# Changing a nanobody against a thioesterase-like domain

The target is a fluoroacetyl-CoA-specific thioesterase-like domain-containing protein from Actinomycetes. The site spans several strands and neighboring loops, mixing hydrophobic, polar and charged side chains. All structures and binding effects here are computed, not measured.

Target sequence: MQHEVTDADTAVTVGSGDVPVLATPRLIAWLEAATVRAAASFTGSGQTTVGTAVRVRHLRATPVGGRVEVSAEASASVAGGRLTFAVQAVDGSGRLVATGEIDRAVVDRQQFLARTADPAAGR

Starting nanobody: QVQLQESGGGLVQPGGSLRLSCAASGTLGRIAILGWYRQAPGKERELVASIFRRGTTYYAESVEGRFTISRDNVKNTLYLQMNSLKPEDTAMYYCRDLDGDSWGQGTQVTVSS

Backbone model:
């Protein structure tokens, strides 16, 4: 998945810092979107995935107008529907921008939404 | 602690092909992302291609369609097939574990008429 950094994607605009370069939380959102795509083969009818953990190093700043390619792949799957994805981000000059892992859980969509609307239902 | 050793570099004509290999002393199957970098004189090392444990790949725009990365986790070997080589592909080529800081020593690729 390819992205171009805009003014809206900067740390100063997102509120995660005071510099006009790609915000770490925005980069993480792009990486998570890649994991959503990579997770599609692990879900059946009525299922989705939700993010549960992020372990990412943001290694290089990317200025406005810079390009970033993000990639993800499932690296582990455990019983109970927990998935771990390896993730990578590379800039337009071939430099590593980020690497790490993102966890997702496979859930029933309807059941997950019902639990968040009624916290007592999980008892 | 993974030790990496590249081989397969050499002198080749424009339009020719080479296949680089990277042998690992440890278990490649535990490494989530492996990559090939190159460094031309006076330039920074750039990521040319990377491959995830289960085969997802990334290619730099300059090599896409010409280079193919692959990994054999049983033989503990990473490969780079380079086709349609150009003079601008001339560089020292390195394999790397992208999760750690392990690098190989490099193998020279020279494309000249």
């Amino acid at each position: 998945m390819q992205h171009e950094v805009t003014d809206a994607d900067t740390a100063v605009t997102v509120g995660s810092g005071d510099v006009p370069v790609l915000a770490t939380p925005r980069l993480i959102a792009w990486l998570e979107a890649a994991t959503v795509r990579a997770a599609a083969s692990f879900t059946g009818s009525g299922q989705t995935t939700v993010g549960t953990a992020v372990r990412v190093r943001h290694l290089r700043a990317t200025p406005v107008g810079g390009r970033v390619e993000v990639s993800a792949e499932a690296s582990a799957s455990v019983a109970g529907g927990r998935l771990t994805f390896a993730v990578q981000a590379v800039d337009g000059s071939g430099r590593l921008v980020a690497t790490g892992e993102i966890d997702r859980a496979v859930v029933d969509r309807q059941q997950f939404l019902a639990r968040t609307a009624d916290p007592a239902a999980g008892r | 602690q993974v030790q990496l050793q590249e081989s397969g570099g050499g002198l080749v004509q424009p339009g020719g092909s080479l296949r680089l290999s990277c042998a690992a002393s440890g278990t490649l199957g535990r490494i989530a992302i492996l990559g090939w970098y190159r460094q031309a004189p006076g330039k920074e090392r750039e990521l040319v291609a990377s491959i995830f444990r289960r085969g997802t790949t990334y290619y730099a725009e300059s090599v896409e369609g010409r280079f193919t990365i692959s990994r054999d986790n049983v033989k503990n070997t990473l490969y780079l097939q380079m086709n349609s080589l150009k003079p601008e592909d001339t560089a020292m080529y390195y394999c790397r574990d992208l999760d750690g800081d392990s690098w190989g020593q490099g193998t020279q690729v020279t494309v000249s008429s």

Numbering is sequential along each chain rather than antibody-specific. Residues belong to the binder unless assigned to the target.

At the start, CDR2 residues Arg53 through Thr56 hydrogen-bond through their backbone to target Glu73, with Phe52 packed alongside. Framework Leu47 rests on target Val90.

## Variant 1: Ile33 to serine, Asp99 to glutamate

Serine goes in place of CDR1 Ile33, which packs on target Ala86, and glutamate in place of CDR3 Asp99, which grazes target Arg57 and Thr99. The result is a predicted gain, and this variant becomes the running best.

Ser33 hydrogen-bonds to target Gln88, which Phe52 now also touches, and Glu99 bonds to target Thr99. A small hydroxyl and a longer acid plausibly suit these polar partners, though their contributions cannot be separated.

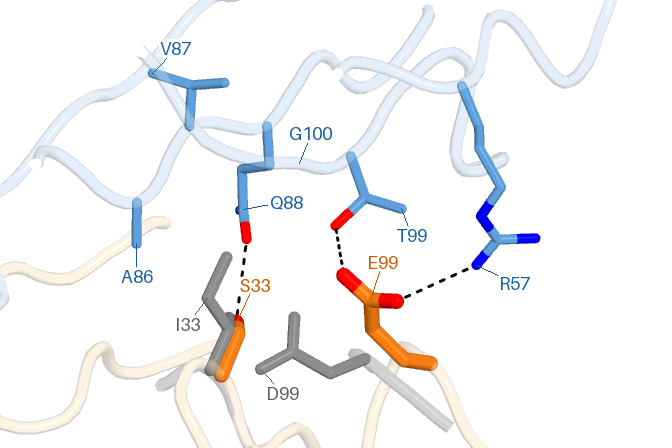
Ser33 and Glu99 near target Arg57, Gln88 and Thr99, with old side chains gray, new ones orange and target residues blue. Here and below, any dashes link polar atoms that lie close in one sampled model; only those that persist from model to model count as bonds in the text.

## Variant 2: Phe52 to isoleucine, Tyr58 to lysine

This variant has isoleucine in place of Phe52, which covers target Ser71 to Glu73 and Ala86 to Gln88, and lysine in place of CDR2 Tyr58, which lies against target Glu69 and Val90. A large predicted loss follows.

No reliable binding arrangement emerges. Branched isoleucine may be unable to cover two strands as a flat ring does.

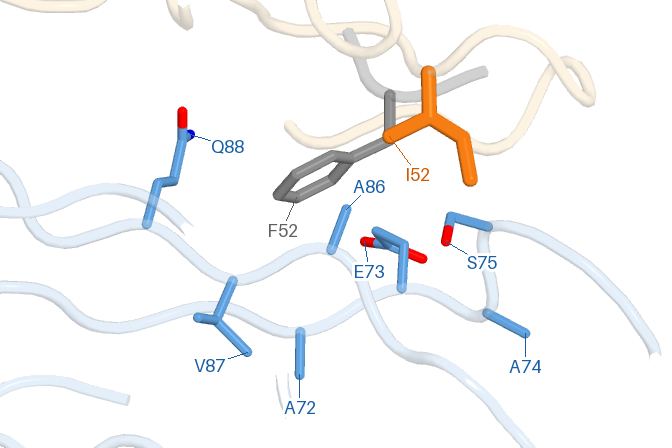
Isoleucine at 52, with target Ala72, Glu73, Ala86 and Gln88.

## Variant 3: Ala32 to tyrosine, Glu99 to glutamine

Tyrosine comes in place of CDR1 Ala32, which skims target Ala86, and glutamine in place of Glu99, the partner of target Thr99. Together they give a predicted loss.

Tyr32 packs on target Ser75, Gln99 makes a backbone hydrogen bond to target Arg57, and new salt bridges appear elsewhere. However, the bonds to target Thr99 and from Ser33 to target Gln88 disappear, perhaps outweighing these additions.

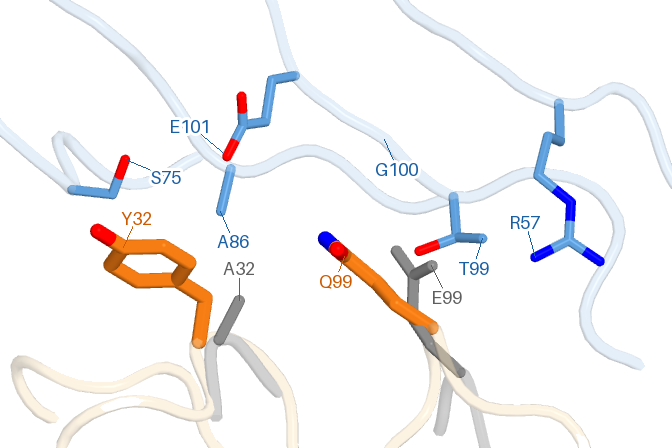
Tyr32 and Gln99, with target Arg57, Ser75 and Thr99.

## Variant 4: Tyr58 to glycine, Tyr59 to lysine

Here glycine stands in place of Tyr58, removing the ring against target Glu69 and Val90, and lysine in place of Tyr59, which only brushes target Glu69. The predicted loss is large.

The binder cannot be placed with confidence. Glycine may loosen the strand, but lysine could also contribute.

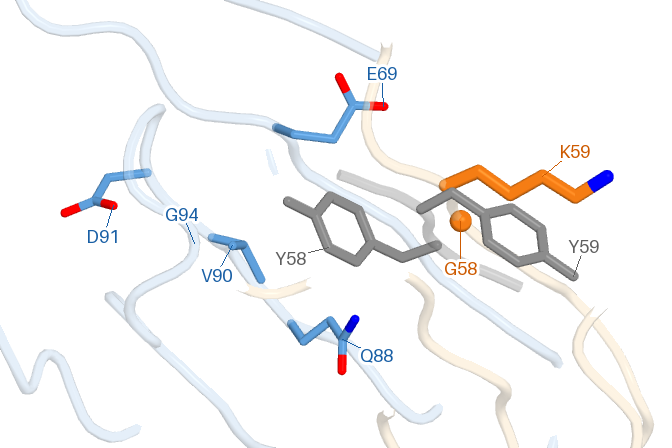
Gly58 and Lys59, with target Glu69 and Val90.

## Variant 5: Phe52 to tyrosine, Tyr58 to alanine

Tyrosine in place of Phe52 adds a hydroxyl to the ring over target Ala72 and Ala86, while alanine in place of Tyr58 trims the contact with target Val90. The pair brings a large predicted loss.

The complex is again uncertain, possibly because the hydroxyl has no room.

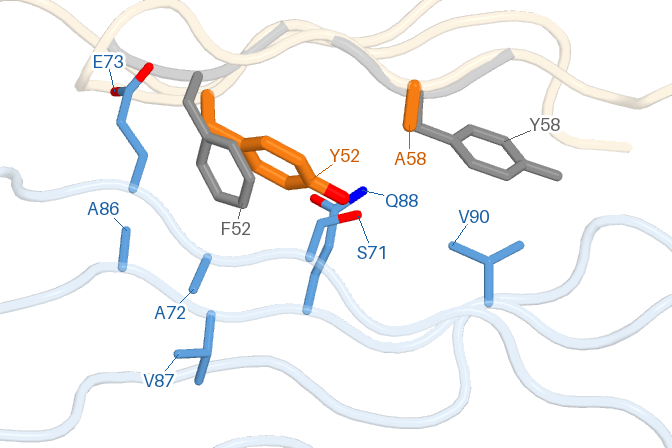
Tyr52 and Ala58, laid onto the earlier design's pose, with target Ala72, Ala86 and Val90.

## Variant 6: Tyr58 to asparagine, Leu98 to isoleucine

Asparagine goes in place of Tyr58, beside target Glu69 and Val90, and isoleucine in place of CDR3 Leu98, which lightly touches target Gln88 and Leu96. This is a large predicted loss.

Both new residues make only faint contact. Leu47 loses its backbone bond to target Gly94, and Phe52 leaves target Val87. Isoleucine's branching near the backbone may shift the fit, but the contacts do not settle the cause.

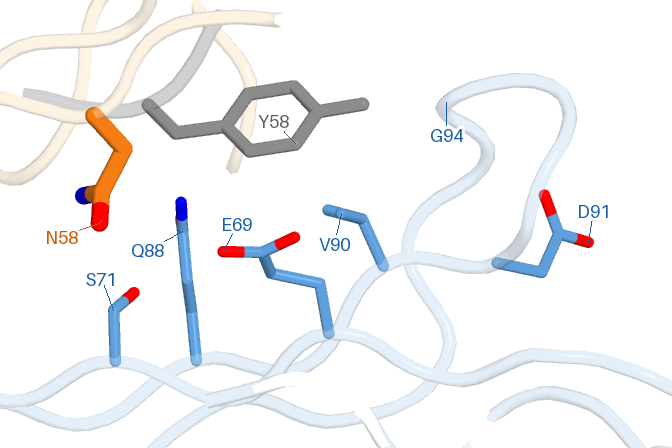
Asparagine at 58, with target Glu69, Ser71 and Val90.

## Variant 7: Arg53 to tyrosine, Glu99 to asparagine

The changes are tyrosine in place of Arg53, whose backbone bonds to target Glu73, and asparagine in place of Glu99, which bonds to target Thr99. A large predicted loss results.

Tyr53 keeps the backbone bond, while Asn99 switches to target Gly100. Binder Arg96 now sits close to target Arg57, and removing the acid may leave their repulsion uncompensated.

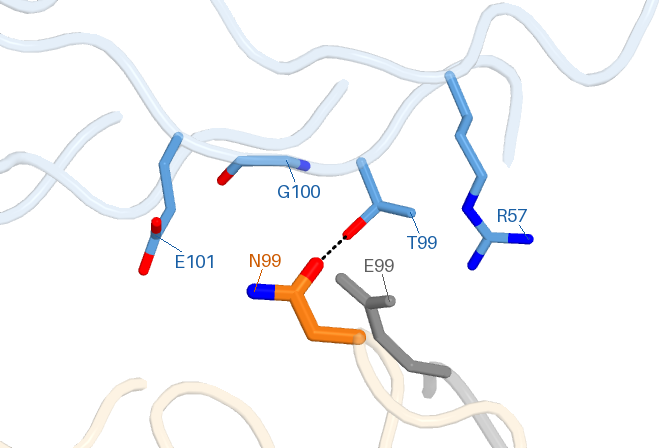
Asparagine at 99, with target Arg57, Thr99 and Gly100.

## Variant 8: Thr57 to alanine, Tyr58 to asparagine

Alanine is in place of CDR2 Thr57, which has no stable target contact, and asparagine in place of Tyr58, the neighbor of target Glu69 and Val90. With a predicted gain, both changes enter the running best.

Ala57 makes no steady contact and Asn58 hardly any. Elsewhere, Tyr37 takes over from Leu47 in bonding to target Gly94, and Arg54 reaches target Ser75, while Glu99 trades its hydrogen bond for packing on target Leu96. The benefit may be indirect. Since variant 6 also carries Asn58, the accompanying change evidently matters.

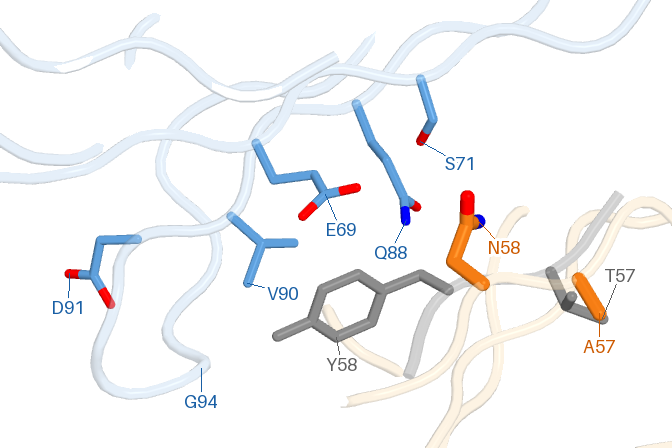
Ala57 and Asn58, with target Glu69, Ser71 and Gln88.

## Variant 9: Leu28 to isoleucine, Ala32 to arginine

CDR1 receives isoleucine in place of Leu28 and arginine in place of Ala32, neither of which steadily touches the target. The outcome is a predicted gain and a new running best.

Arg32 packs on target Ala86 and Gly100 and hydrogen-bonds to target Thr99 and the Gly100 backbone. Glu99 recovers its bond to target Thr99, though Tyr37 loses its own to target Gly94. Ile28 has no stable contact, so arginine's reach is the likelier, though unisolated, cause.

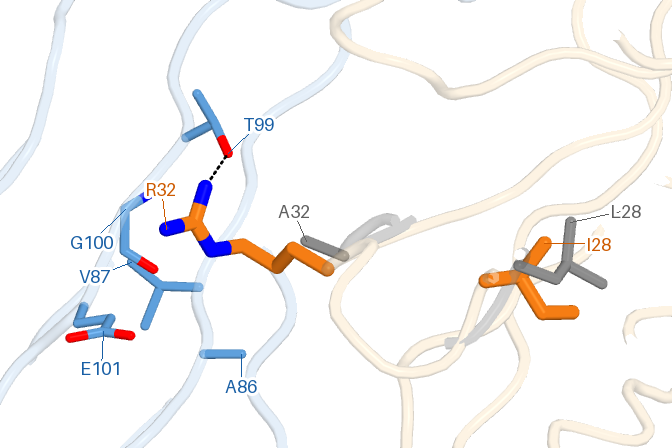
Ile28 and Arg32, with target Ala86, Thr99 and Gly100.

## Variant 10: Arg32 to histidine, Thr56 to arginine

This variant puts histidine in place of Arg32, bonded to target Thr99 and Gly100, and arginine in place of Thr56, whose side chain and backbone both bond to target Glu73. It shows a large predicted loss.

His32 keeps the packing but bonds to the target Val87 backbone instead. Arg56 bonds to the target Ala72 backbone and forms no salt bridge with target Glu73. The new bonds seem poor substitutes for the old.

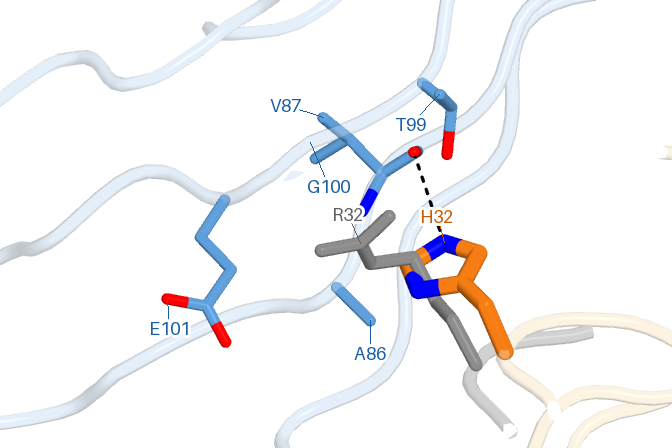
Histidine at 32, with target Ala86, Val87 and Gly100.

## Variant 11: Ser50 to asparagine, Glu99 to glutamine

Asparagine comes in place of CDR2 Ser50, which bonds to target Gln88, and glutamine in place of Glu99, now also salt-bridged to target Arg57. The predicted loss is large.

Asn50 merely grazes target Gln88, and Gln99 only packs on target Leu96, which Leu98 no longer does. Losing both polar anchors probably explains the result.

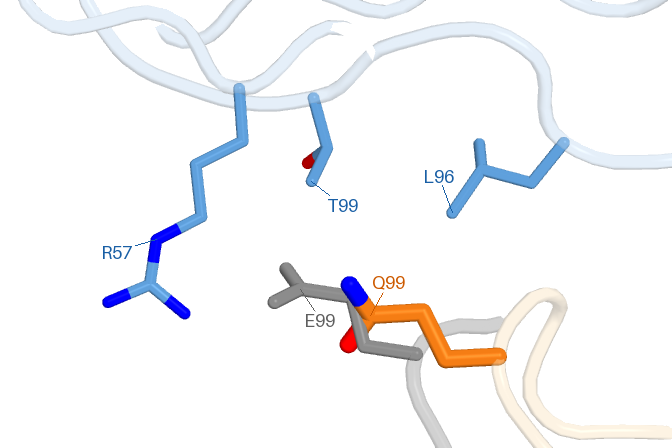
Glutamine at 99, with target Arg57, Leu96 and Thr99.

## Variant 12: Leu98 to tyrosine, Glu99 to glycine

CDR3 takes tyrosine in place of Leu98, which packs on target Leu96, and glycine in place of Glu99, the partner of target Arg57 and Thr99. These changes yield a large predicted loss.

No dependable complex is found. Glycine cannot make a salt bridge, and tyrosine may be too bulky.

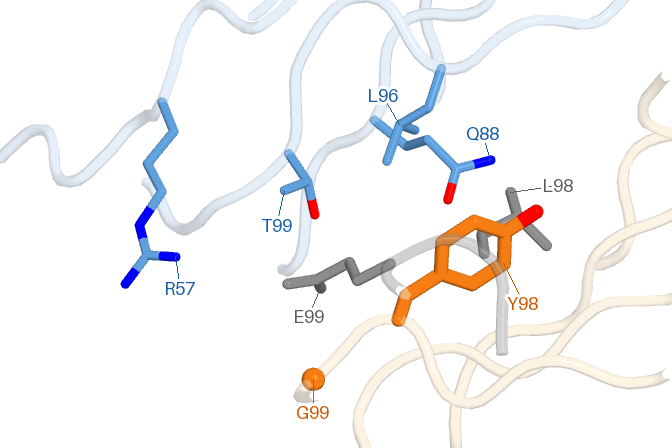
Tyr98 and Gly99, with target Arg57, Leu96 and Thr99.

## Variant 13: Phe52 to serine, Arg54 to tyrosine

Serine is in place of Phe52, which spans two target strands, and tyrosine in place of Arg54, which lies along target Glu73, Ser75 and Ala76. Again there is a large predicted loss.

The binder's position is unresolved. Serine probably leaves a gap where the ring sat.

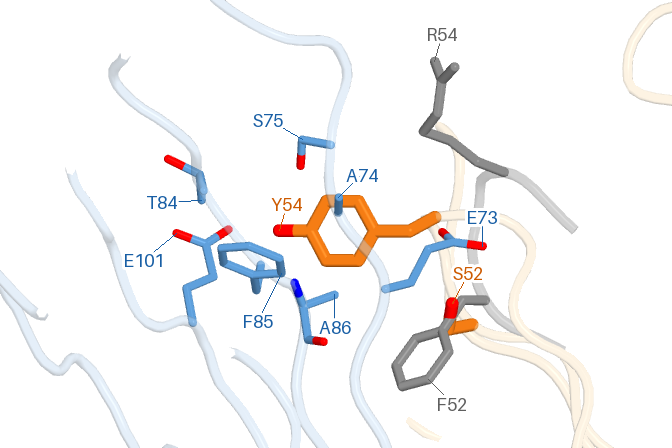
Ser52 and Tyr54, laid onto the earlier design's pose, with target Glu73, Ser75 and Ala86.

## Variant 14: Phe52 to tyrosine, Asn58 to arginine

Tyrosine goes in place of Phe52, over target Ala72 and Ala86, and arginine in place of Asn58, which brushes target Ser71 and Gln88. A large predicted loss follows, with no trustworthy arrangement.

Tyr52 fares similarly with two different partners, suggesting that its hydroxyl is unwelcome, although position 58 changes both times.

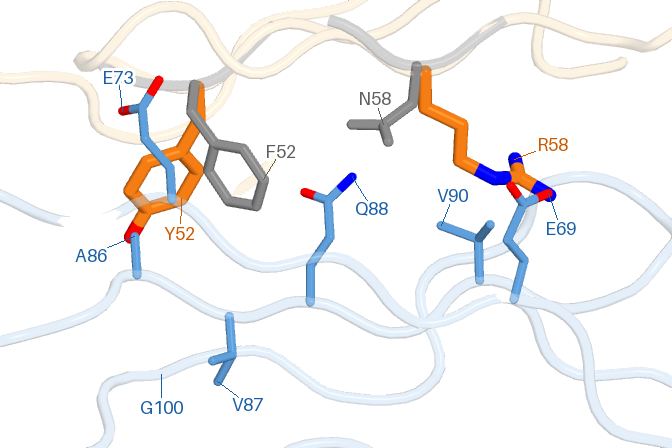
Tyr52 and Arg58, laid onto the earlier design's pose, with target Glu73, Ala86 and Gln88.

## Variant 15: Arg32 to alanine, Glu99 to arginine

Alanine returns in place of Arg32, and arginine comes in place of Glu99. Both old residues bond to target Thr99. The variant suffers a large predicted loss.

Ala32 has no steady contact. Arg99 still bonds to target Thr99 but cannot salt-bridge target Arg57, so that hydrogen bond alone appears insufficient.

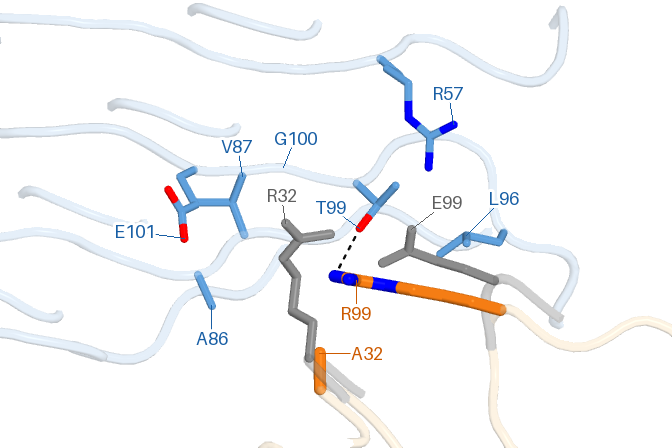
Ala32 and Arg99, with target Arg57, Thr99 and Gly100.

## Variant 16: Arg32 to tyrosine, Gly55 to histidine

Here tyrosine is in place of Arg32, which lies on target Ala86 and Gly100, and histidine in place of Gly55, whose backbone bonds to target Glu73. The result is a large predicted loss.

No convincing complex forms. Tyrosine may miss arginine's bonds, and the CDR2 turn may depend on glycine's backbone freedom.

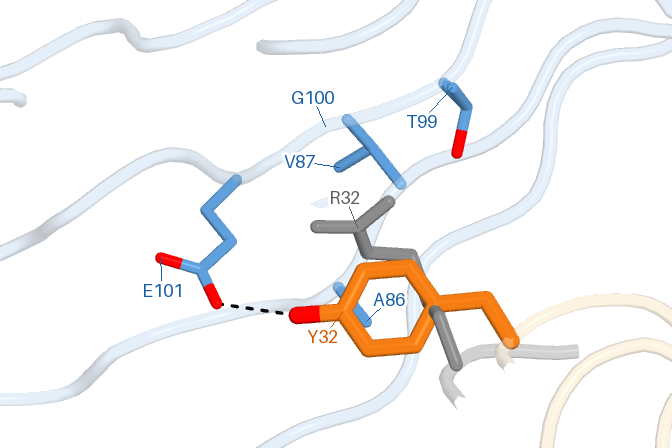
Tyrosine at 32, with target Ala86, Thr99 and Gly100.

## Variant 17: Ser33 to asparagine, Leu98 to valine

Asparagine stands in place of Ser33, bonded to target Gln88, and valine in place of Leu98, packed on target Leu96. They give a large predicted loss.

Asn33 keeps the bond, but Ser50 loses its own to target Gln88, and Arg32 leaves target Gly100. Val98 hardly reaches target Leu96. Asparagine may crowd its neighbors while valine falls short.

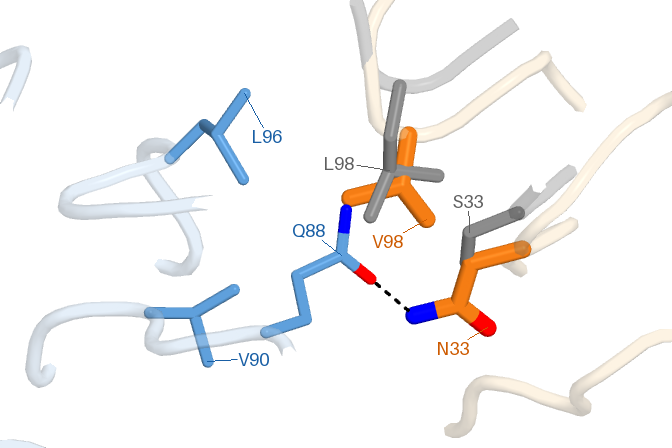
Asn33 and Val98, with target Gln88, Val90 and Leu96.

## The final design

Variant 9 is the overall best, a large predicted gain over the start, with a confidently modelled interface. It carries Ile28, Arg32, Ser33, Ala57, Asn58 and Glu99.

Final sequence: QVQLQESGGGLVQPGGSLRLSCAASGTIGRIRSLGWYRQAPGKERELVASIFRRGTANYAESVEGRFTISRDNVKNTLYLQMNSLKPEDTAMYYCRDLEGDSWGQGTQVTVSS

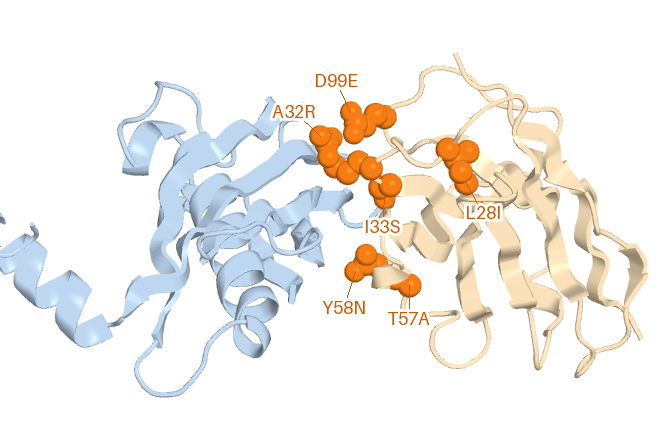
The final complex, target pale blue and binder pale orange, with side chains that differ from the start as orange spheres.

## What this target wants

Because every variant pairs two changes, single-position preferences are inferences. The predictions favor phenylalanine at 52 across the target strands, followed by a turn that includes Gly55 and Thr56 and offers backbone bonds to target Glu73. They favor small serines at 33 and 50 for target Gln88, a long arginine at 32 reaching target Thr99 and Gly100, and glutamate at 99 for target Arg57 and Thr99. Leucines at 47 and 98 cover target Val90 and Leu96, respectively, while position 58 can do without a ring.

The predictions argue against replacing Phe52, even with tyrosine, enlarging either serine, or removing the negative charge at 99. Rings at 32 and beta-branched or aromatic residues at 98 also accompany predicted losses.